Biochemist: The target is a HAD family hydrolase from Chryseobacterium: MEQIKLIVTDMDGTFLNSSHEMSPEFSEVYKELKKRNIVFVPASGRQMPGITHYFGEIESEIGFIAENGGYVIYKDQELFADTLEYKYIVEIIKAVREIPGAKAVLSAKKMAYYETEDQQFVDFFSKYYTENMKTDDLTKKIDDTAFKIAVYHADGSEKYLFRFLKDLKNLVWK

The starting design is a 73-residue minibinder: MLTLDNSKVLVFTKDGKEVDINDSKDLFAPNDDDDDEEDDIKLLIEGAKQYRAYRESSSSSSRSNKIVLIPPN

Modelled complex:
């Protein structure tokens, strides 16, 4: 008989469209999982702070998968971090700067960073990256650990932006 | 309100095999074995690899977790 030991719940989509607090229904579900010694792990493409704050007191009891699988914590202990090295950040930011209308957000452990003065863009991306901070130059080293760069273009298709960024594939896509 | 309704759920057995929760009604039998935390860590790392693969297969725009797009709403 197969016994469930791990449940990974993708939080992107409808799960996180609710209030900022755990529902009574979830609290009862979690009690049952705990009784059965099932490891419960919320997972998301978001930054770790954007996931953990929903879970309050149980944060230290469970696991978390952030950054689309690139950052893993269990009971407050970091298990795995697939970071983006500074030299690649510089190359990616330089490439994005050459794309008219494109903007970059650097996603890191503590904060998301941006360099644009465009407040409409900042207001827009802040709903996805709530802990964020302006920097003068995204190619300068930061006192933080980066995971990824998010790229935005108001009129660009995924095919359009991918065409410009494909040459970076061999440097960062392992 | 956080719920599990309509959320994608990846479910794994103790040996790391992914299972379909809809194929069995009694997968939630109690685990009487107080497993070593190292075993739980190994299982979670494997689950994270599967979650990464799931996210990559669901995206047409990026094959990497290093460069992502913010599409307009």
């Amino acid at each position: 008989m197969e016994q469930i030991k791990l449940i990974v719940t993708d939080m992107d989509g409808t799960f996180l469209n609710s209030s900022h607090e755990m529902s009574p229904e979830f609290s009862e579900v979690y009690k049952e999982l705990k009784k059965r010694n099932i490891v419960f792990v919320p997972a998301s493409g978001r930054q770790m702070p954007g996931i953990t704050h929903y879970f309050g007191e149980i944060e230290s009891e469970i696991g978390f998968i952030a950054e689309n699988g690139g950052y893993v914590i269990y009971k407050d202990q970091e298990l795995f971090a697939d970071t983006l090295e500074y030299k690649y950040i510089v190359e990616i930011i330089k490439a994005v700067r050459e794309i008219p209308g494109a903007k970059a957000v650097l996603s890191a452990k503590k904060m998301a960073y941006y360099e644009t003065e465009d407040q409409q863009f900042v207001d827009f991306f802040s709903k996805y990256y709530t802990e964020n901070m302006k920097t003068d130059d995204l190619t300068k080293k930061i006192d933080d650990t980066a995971f990824k760069i998010a790229v935005y273009h108001a009129d660009g298709s995924e095919k359009y932006l991918f065409r410009f960024l494909k040459d970076l594939k061999n440097l960062v896509w392992k | 309100m956080l719920t599990l309704d309509n959320s994608k759920v990846l479910v794994f057995t103790k040996d790391g095999k992914e299972v379909d929760i809809n194929d069995s009604k009694d997968l939630f039998a109690p685990n009487d074995d107080d497993d070593d935390e190292e075993d739980d860590i190994k299982l979670l790392i494997e689950g994270a690899k599967q979650y990464r693969a799931y996210r990559e297969s669901s995206s047409s725009s990026s094959r990497s977790n290093k460069i992502v797009l913010i599409p307009p709403n």

Where does it sit?

Structural biologist: The binder's first strand pairs with the target around L6 and V8, and its helix lies over target V41, I65, Y74 and L79, reaching the acidic D10, D12 and D82. Its second strand pairs with target I149 and V151. These structures and all effects on binding are computed estimates, not measurements. Each mutant is compared with the parent sequence, the best design so far, and only an improvement is carried forward.

Biochemist: Briefly, what does N65P do to binding?

Structural biologist: No effect is predicted. Binder N65, in a loop, only grazes the target near D82 and K148, and proline makes no lasting contact, so there seems little to lose.

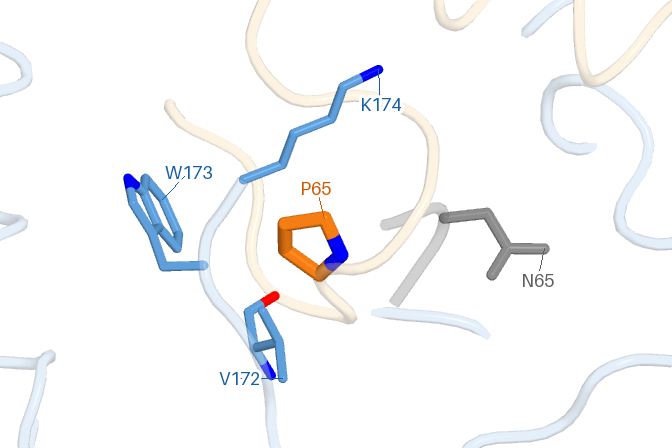
N65P near target V172, W173 and K174, with the old binder overlaid on the new pose, the old side chain gray, the new one orange and target residues blue. Each close-up shows one of several predicted models, with close polar atoms joined by dashes; the description keeps to bonds found in a majority of the models.

Biochemist: Is the R63P mutant predicted to bind more strongly?

Structural biologist: No, it appears comparable. The loop arginine has no steady partner here. Proline rests against target L165 and its backbone hydrogen-bonds to K169, but binder I70 leaves target Y128, perhaps cancelling the gain.

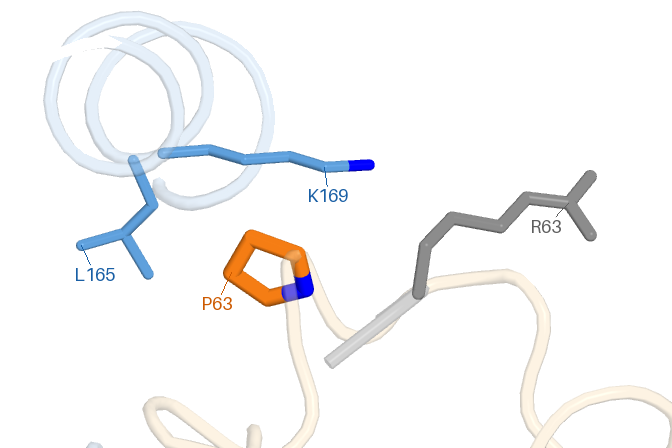
R63P with target L165 and K169, the old binder overlaid on the new pose.

Biochemist: Should I worry about L4E with L10I?

Structural biologist: No, predicted binding is about the same. Glutamate at loop position 4 gives up leucine's hydrophobic contact with target F15. In the first strand, isoleucine keeps the backbone hydrogen bond to target V8 and adds packing against it, which may compensate.

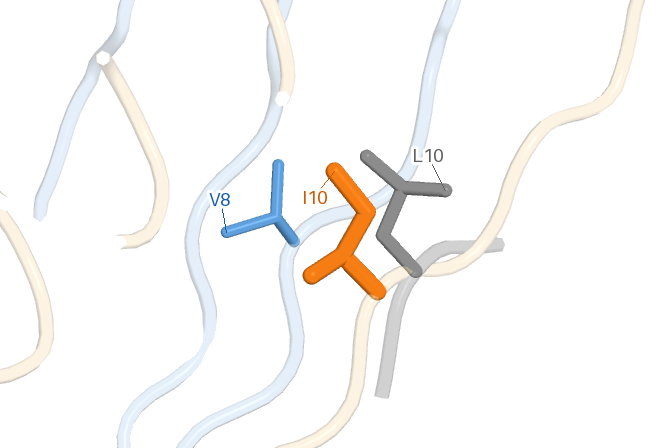
L10I beside target V8.

Biochemist: With M1S, D40W and R55Y, is the mutant stronger or weaker than the parent sequence?

Structural biologist: Far weaker in the prediction, with no reliable pose. In the parent sequence, binder M1 touches target S23, while on the helix D40 forms a salt bridge with target K5 and R55 with target D10 and D12. Tyrosine cannot replace that positive charge, and tryptophan may be too bulky, but the effects cannot be separated.

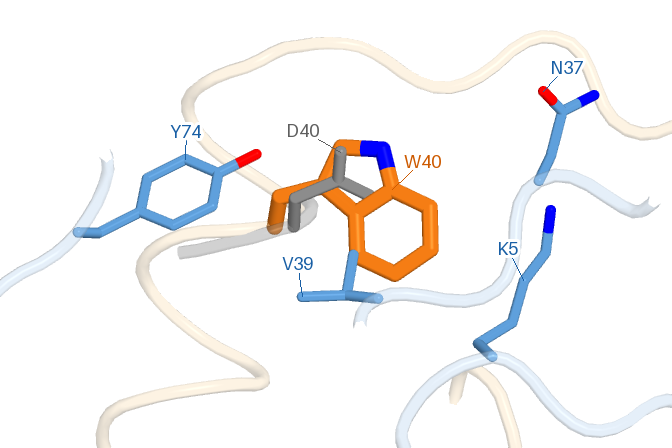
D40W with target K5, N37, V39 and Y74.

Biochemist: Briefly, L44V, V68E and L69F, and binding?

Structural biologist: They are predicted to improve it, and this mutant becomes the parent sequence. On the helix, the smaller valine keeps target V41, Y74 and L79 but lets go of I65 and V72; binder A48 now reaches the latter. In the second strand, E68 keeps the backbone pairing and adds a salt bridge to target K148. F69 extends leucine's contacts with target E158 and L161 to F162, L165 and W173. Charge pairing and broader hydrophobic cover could both help, though no mutation can take sole credit.

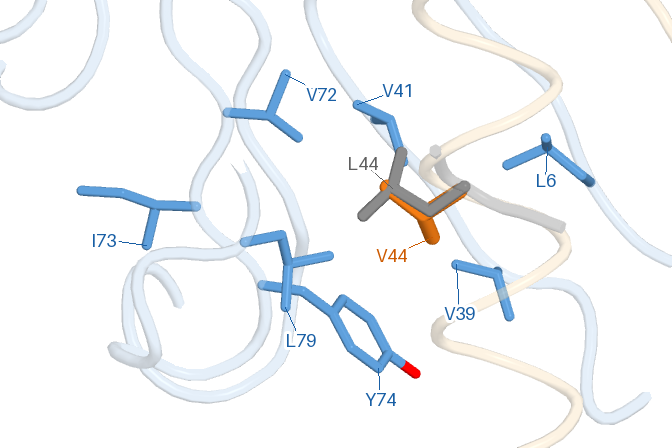
L44V among target V41, V72, Y74 and L79.

Biochemist: Is the mutant with D15E and E68D predicted to bind more strongly?

Structural biologist: No, it looks comparable. Binder loop position 15 has no steady contact either way. The shorter D68 loses the salt bridge to target K148 but still packs there, keeps the strand pairing and hydrogen-bonds to target N68, apparently an even trade.

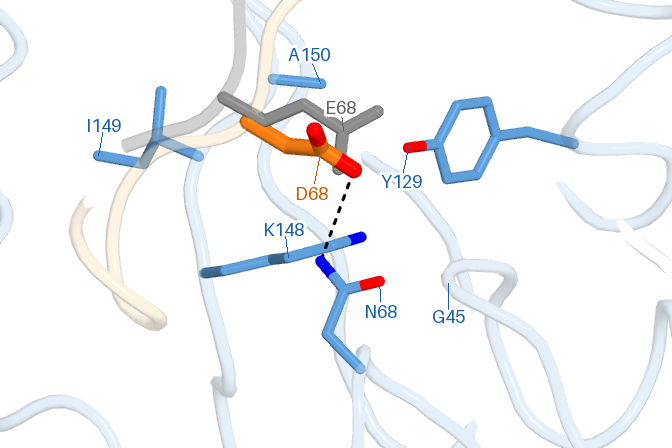
E68D with target N68, Y129, K148 and A150.

Biochemist: Should I be concerned about L2M, K66N and I70K together?

Structural biologist: No, they seem to leave modelled binding alone. Among these loop residues, M2 loses leucine's hold on target F15 and F26. N66 gives up the salt bridge to target D82 and touches Y152 instead, while K70 loses isoleucine's packing around target F124 and A150. Binder I45 and A48 gain target F80, but the contacts don't really explain why such losses are tolerated.

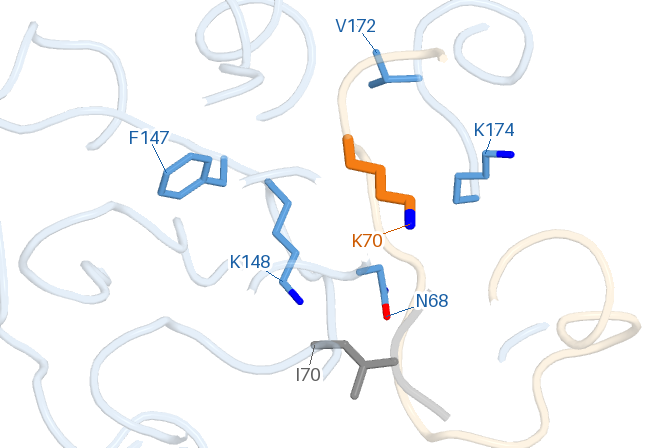
I70K with target N68, F147, K148, V172 and K174, the old binder overlaid on the new pose.

Biochemist: Which describes the L2V, L27K and F69R mutant better, stronger or weaker?

Structural biologist: Neither; it is predicted to bind equivalently. Binder V2 still touches target F15, and K27 keeps target I4 while adding a salt bridge to E2. R69 exchanges the ring's hydrophobic contacts for a salt bridge to target E158. The new charge pairs may offset the lost packing.

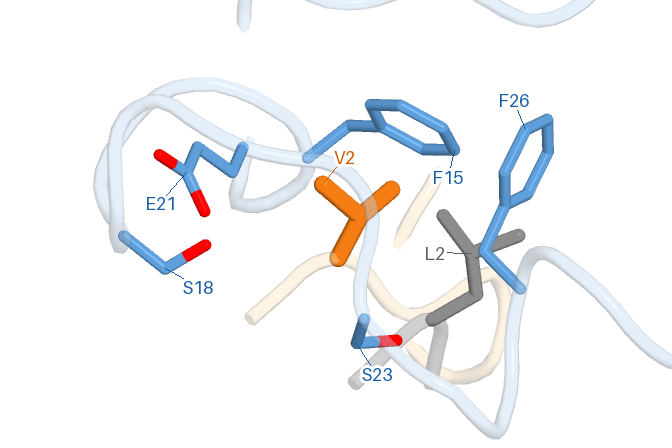
L2V with target F15, S23 and F26, the old binder overlaid on the new pose.

Biochemist: In short, what do L27W and R63V do?

Structural biologist: They have no predicted effect. W27 still leans on target I4 but loses the backbone hydrogen bond. In this parent sequence, binder R63 forms a salt bridge with target E158 and contacts W173 and K174. Valine keeps none of that, suggesting those loop contacts are dispensable.

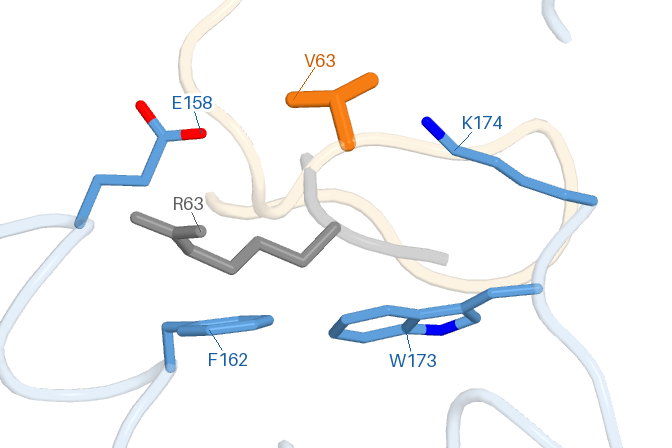
R63V with target E158, F162, W173 and K174.

Biochemist: Is S64I predicted to strengthen binding?

Structural biologist: No, it appears to bind far more weakly, and no trustworthy pose emerges. Binder S64 lies against target W173 and hydrogen-bonds to the backbone of V172. Isoleucine removes the hydroxyl and adds branched bulk, probably disturbing the loop that leads into the second strand.

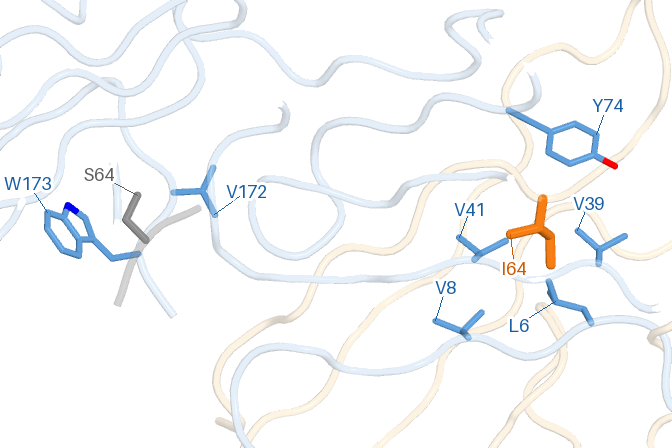
S64I overlaid on the parent sequence's pose, with target residues including V172 and W173.

Biochemist: Should I worry about V9I, V44F and A48G?

Structural biologist: Yes, binding is predicted to worsen greatly, without a dependable pose. Binder V9 only brushes the target strand, whereas V44 and A48 seat the helix on the patch around target V41, I65 and V72. Phenylalanine might crowd a space that accepts leucine or valine, and glycine might loosen the helix, but neither is tested alone.

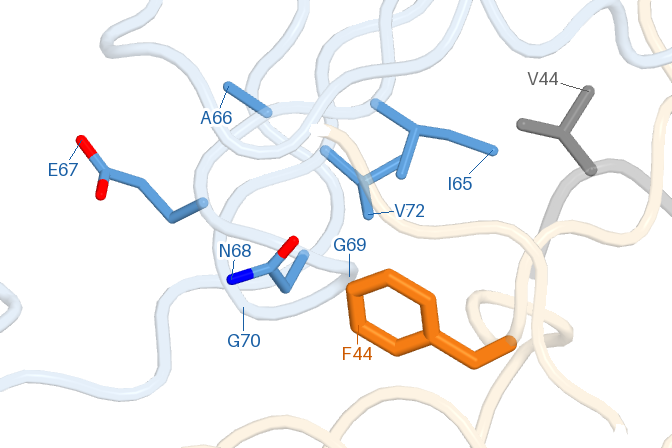
V44F overlaid on the parent sequence's pose, with target I65, N68, G69 and V72.

Biochemist: Do L2I, R52F and I67L make a stronger binder or a weaker one?

Structural biologist: A much weaker one, as modelled. On the helix, F52 loses arginine's salt bridge to target D82 and meets V8 and D10 instead. Binder I2 loses its steady contacts, and in the second strand L67 keeps target W173 but trades I92 and L171 for I149. Binder D40 also parts from target K5, so the helix may have shifted. The responsible mutation is uncertain, and the parent sequence stays.

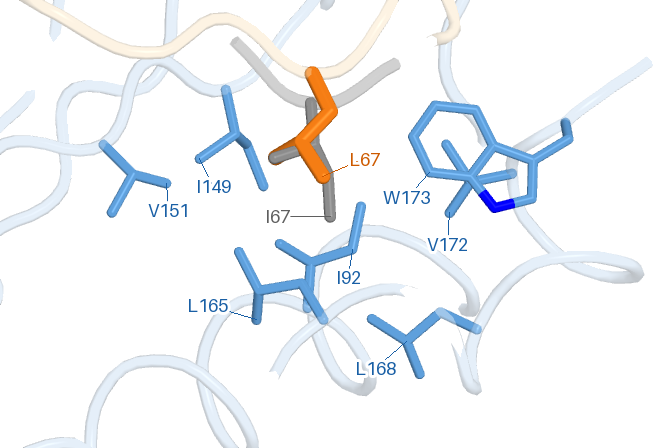
I67L with target I92, I149, V151 and W173.

Biochemist: Briefly, D34E with R63M?

Structural biologist: No change in predicted binding. Neither acid at binder loop position 34 holds the target. M63 loses arginine's contacts with target E158, W173 and K174 and only skims L165, again suggesting that arginine is optional.

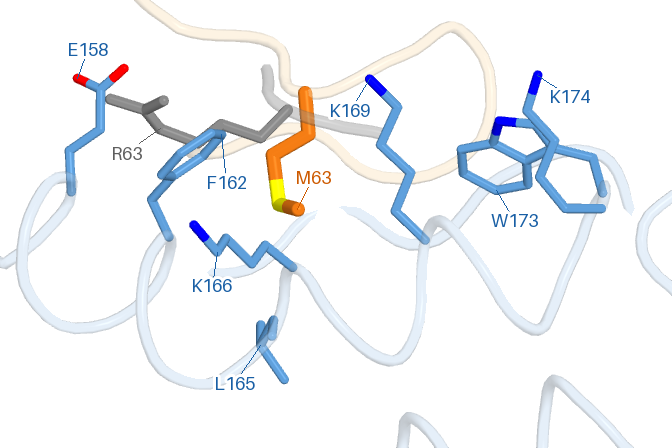
R63M with target E158, L165, W173 and K174.

Biochemist: Is E68D alone expected to bind more strongly?

Structural biologist: No, it appears comparable. Aspartate again exchanges the salt bridge to target K148 for a hydrogen bond to target N68, with the backbone pairing intact. Either acid seems to suit this strand position.

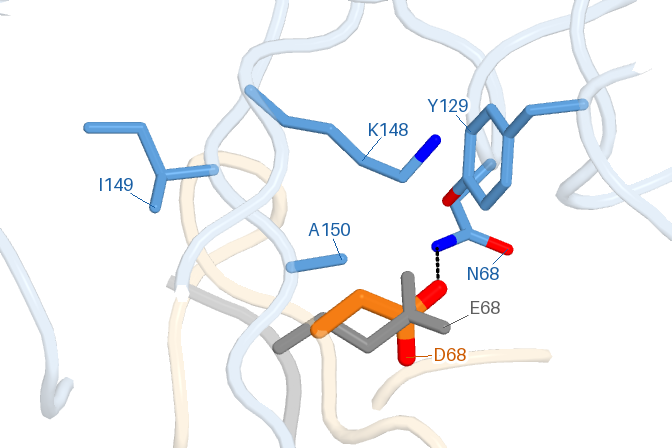
E68D with target N68, Y129, K148, I149 and A150.

Biochemist: Should I be concerned about L2I, N31R and S64G?

Structural biologist: Yes, binding is predicted to worsen. Binder I2 loses the packing on target F15 and F26. R31 gives up asparagine's hydrogen bond to the backbone of target R36 and brings a positive charge close to target K5. G64 bonds to target V172 through its backbone but no longer rests on W173. Any of these loop changes could contribute.

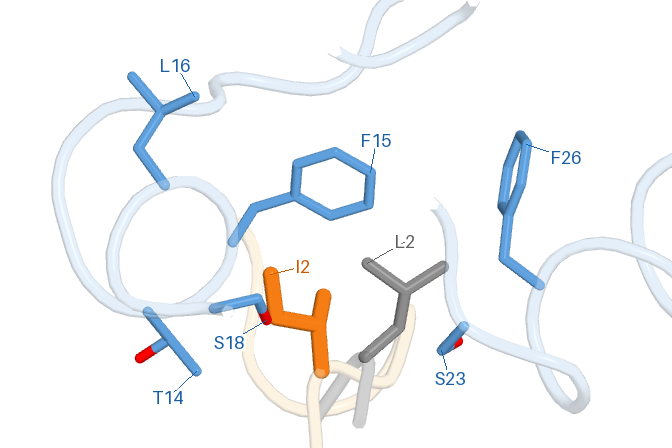
L2I with target T14, F15, L16, S23 and F26.

Biochemist: With V11A and D40L, is the mutant stronger or weaker?

Structural biologist: Stronger, by prediction, so it becomes the parent sequence. In the first strand, A11 still touches target I4. On the helix, L40 loses the salt bridge to target K5 and only grazes K5, V39 and Y74. Elsewhere, binder V19, A29 and P30 gain packing on target I4, Q3 and R36, respectively. The neighbouring loop may settle better, but the mutated residues' own contacts don't explain the gain.

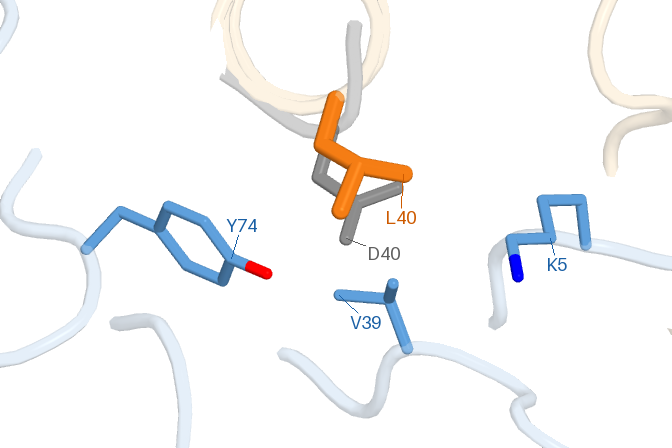
D40L with target K5, V39 and Y74.

Biochemist: Briefly, F28W and binding?

Structural biologist: It is predicted to improve it, and the mutation is kept. The loop phenylalanine lies on target I4, with a backbone hydrogen bond to R36. Tryptophan loses that bond but spans target I4, I7 and I38. Its larger ring probably covers this hydrophobic cluster more fully, and here the gain belongs to a single mutation.

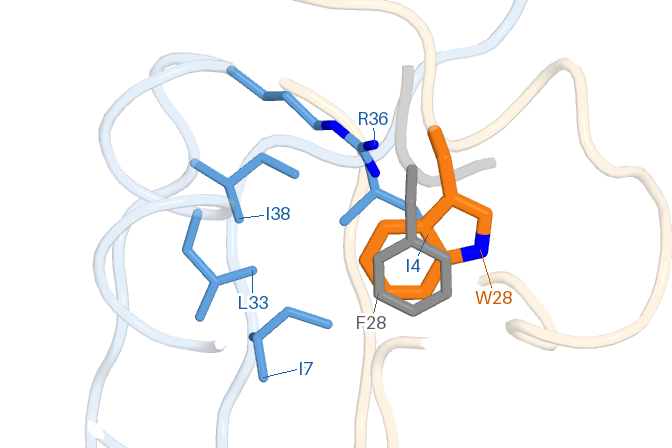
F28W among target I4, I7, L33, R36 and I38.

Biochemist: Which design comes out best overall?

Structural biologist: The one carrying V11A, F28W, D40L, L44V, V68E and L69F. It is predicted to bind far better than the starting design, with a confidently modelled interface.

Its sequence is: MLTLDNSKVLAFTKDGKEVDINDSKDLWAPNDDDDDEEDLIKLVIEGAKQYRAYRESSSSSSRSNKIEFIPPN

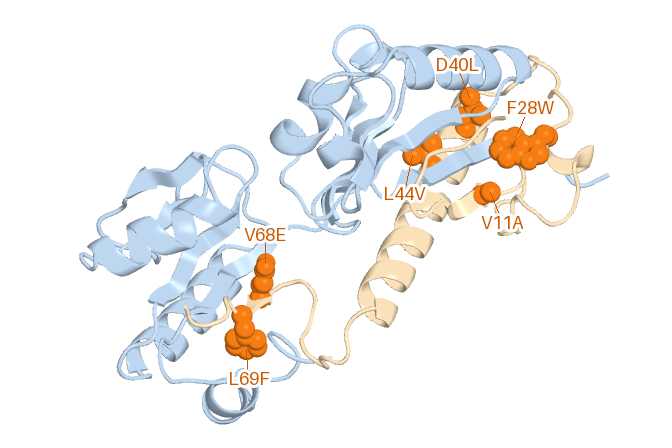
The final complex, with the target pale blue, the binder pale orange and side chains that differ from the start as orange spheres.

Biochemist: So what does this target want from a binder?

Structural biologist: The predictions favor backbone pairing at both strands: binder L10 and F12 with the target around L6 and V8, and binder positions 66, 68 and 70 with target I149 and V151. Tryptophan at binder 28, over target I4, I7 and I38, is the best isolated gain. Alanine at 11 with leucine at 40 is favored as a pair, as is the combination of valine at 44, an acid at 68 and phenylalanine at 69, although arginine at 69 is tolerated alongside other mutations.

On the helix, the favored design keeps compact hydrophobic residues at 44 and 48, tyrosines at 51 and 54 bonding to target D10, and arginines at 52 and 55 facing the target's aspartates. The tyrosines are never varied, so their role rests on contacts alone.

Binder positions 63 and 65 appear forgiving, but the predictions favor serine at 64 and argue clearly against isoleucine there. With less certainty, because these mutations come in groups, they also discourage aromatics at 40, 44, 52 and 55, glycine at 48, and a positive charge at 31 beside target K5.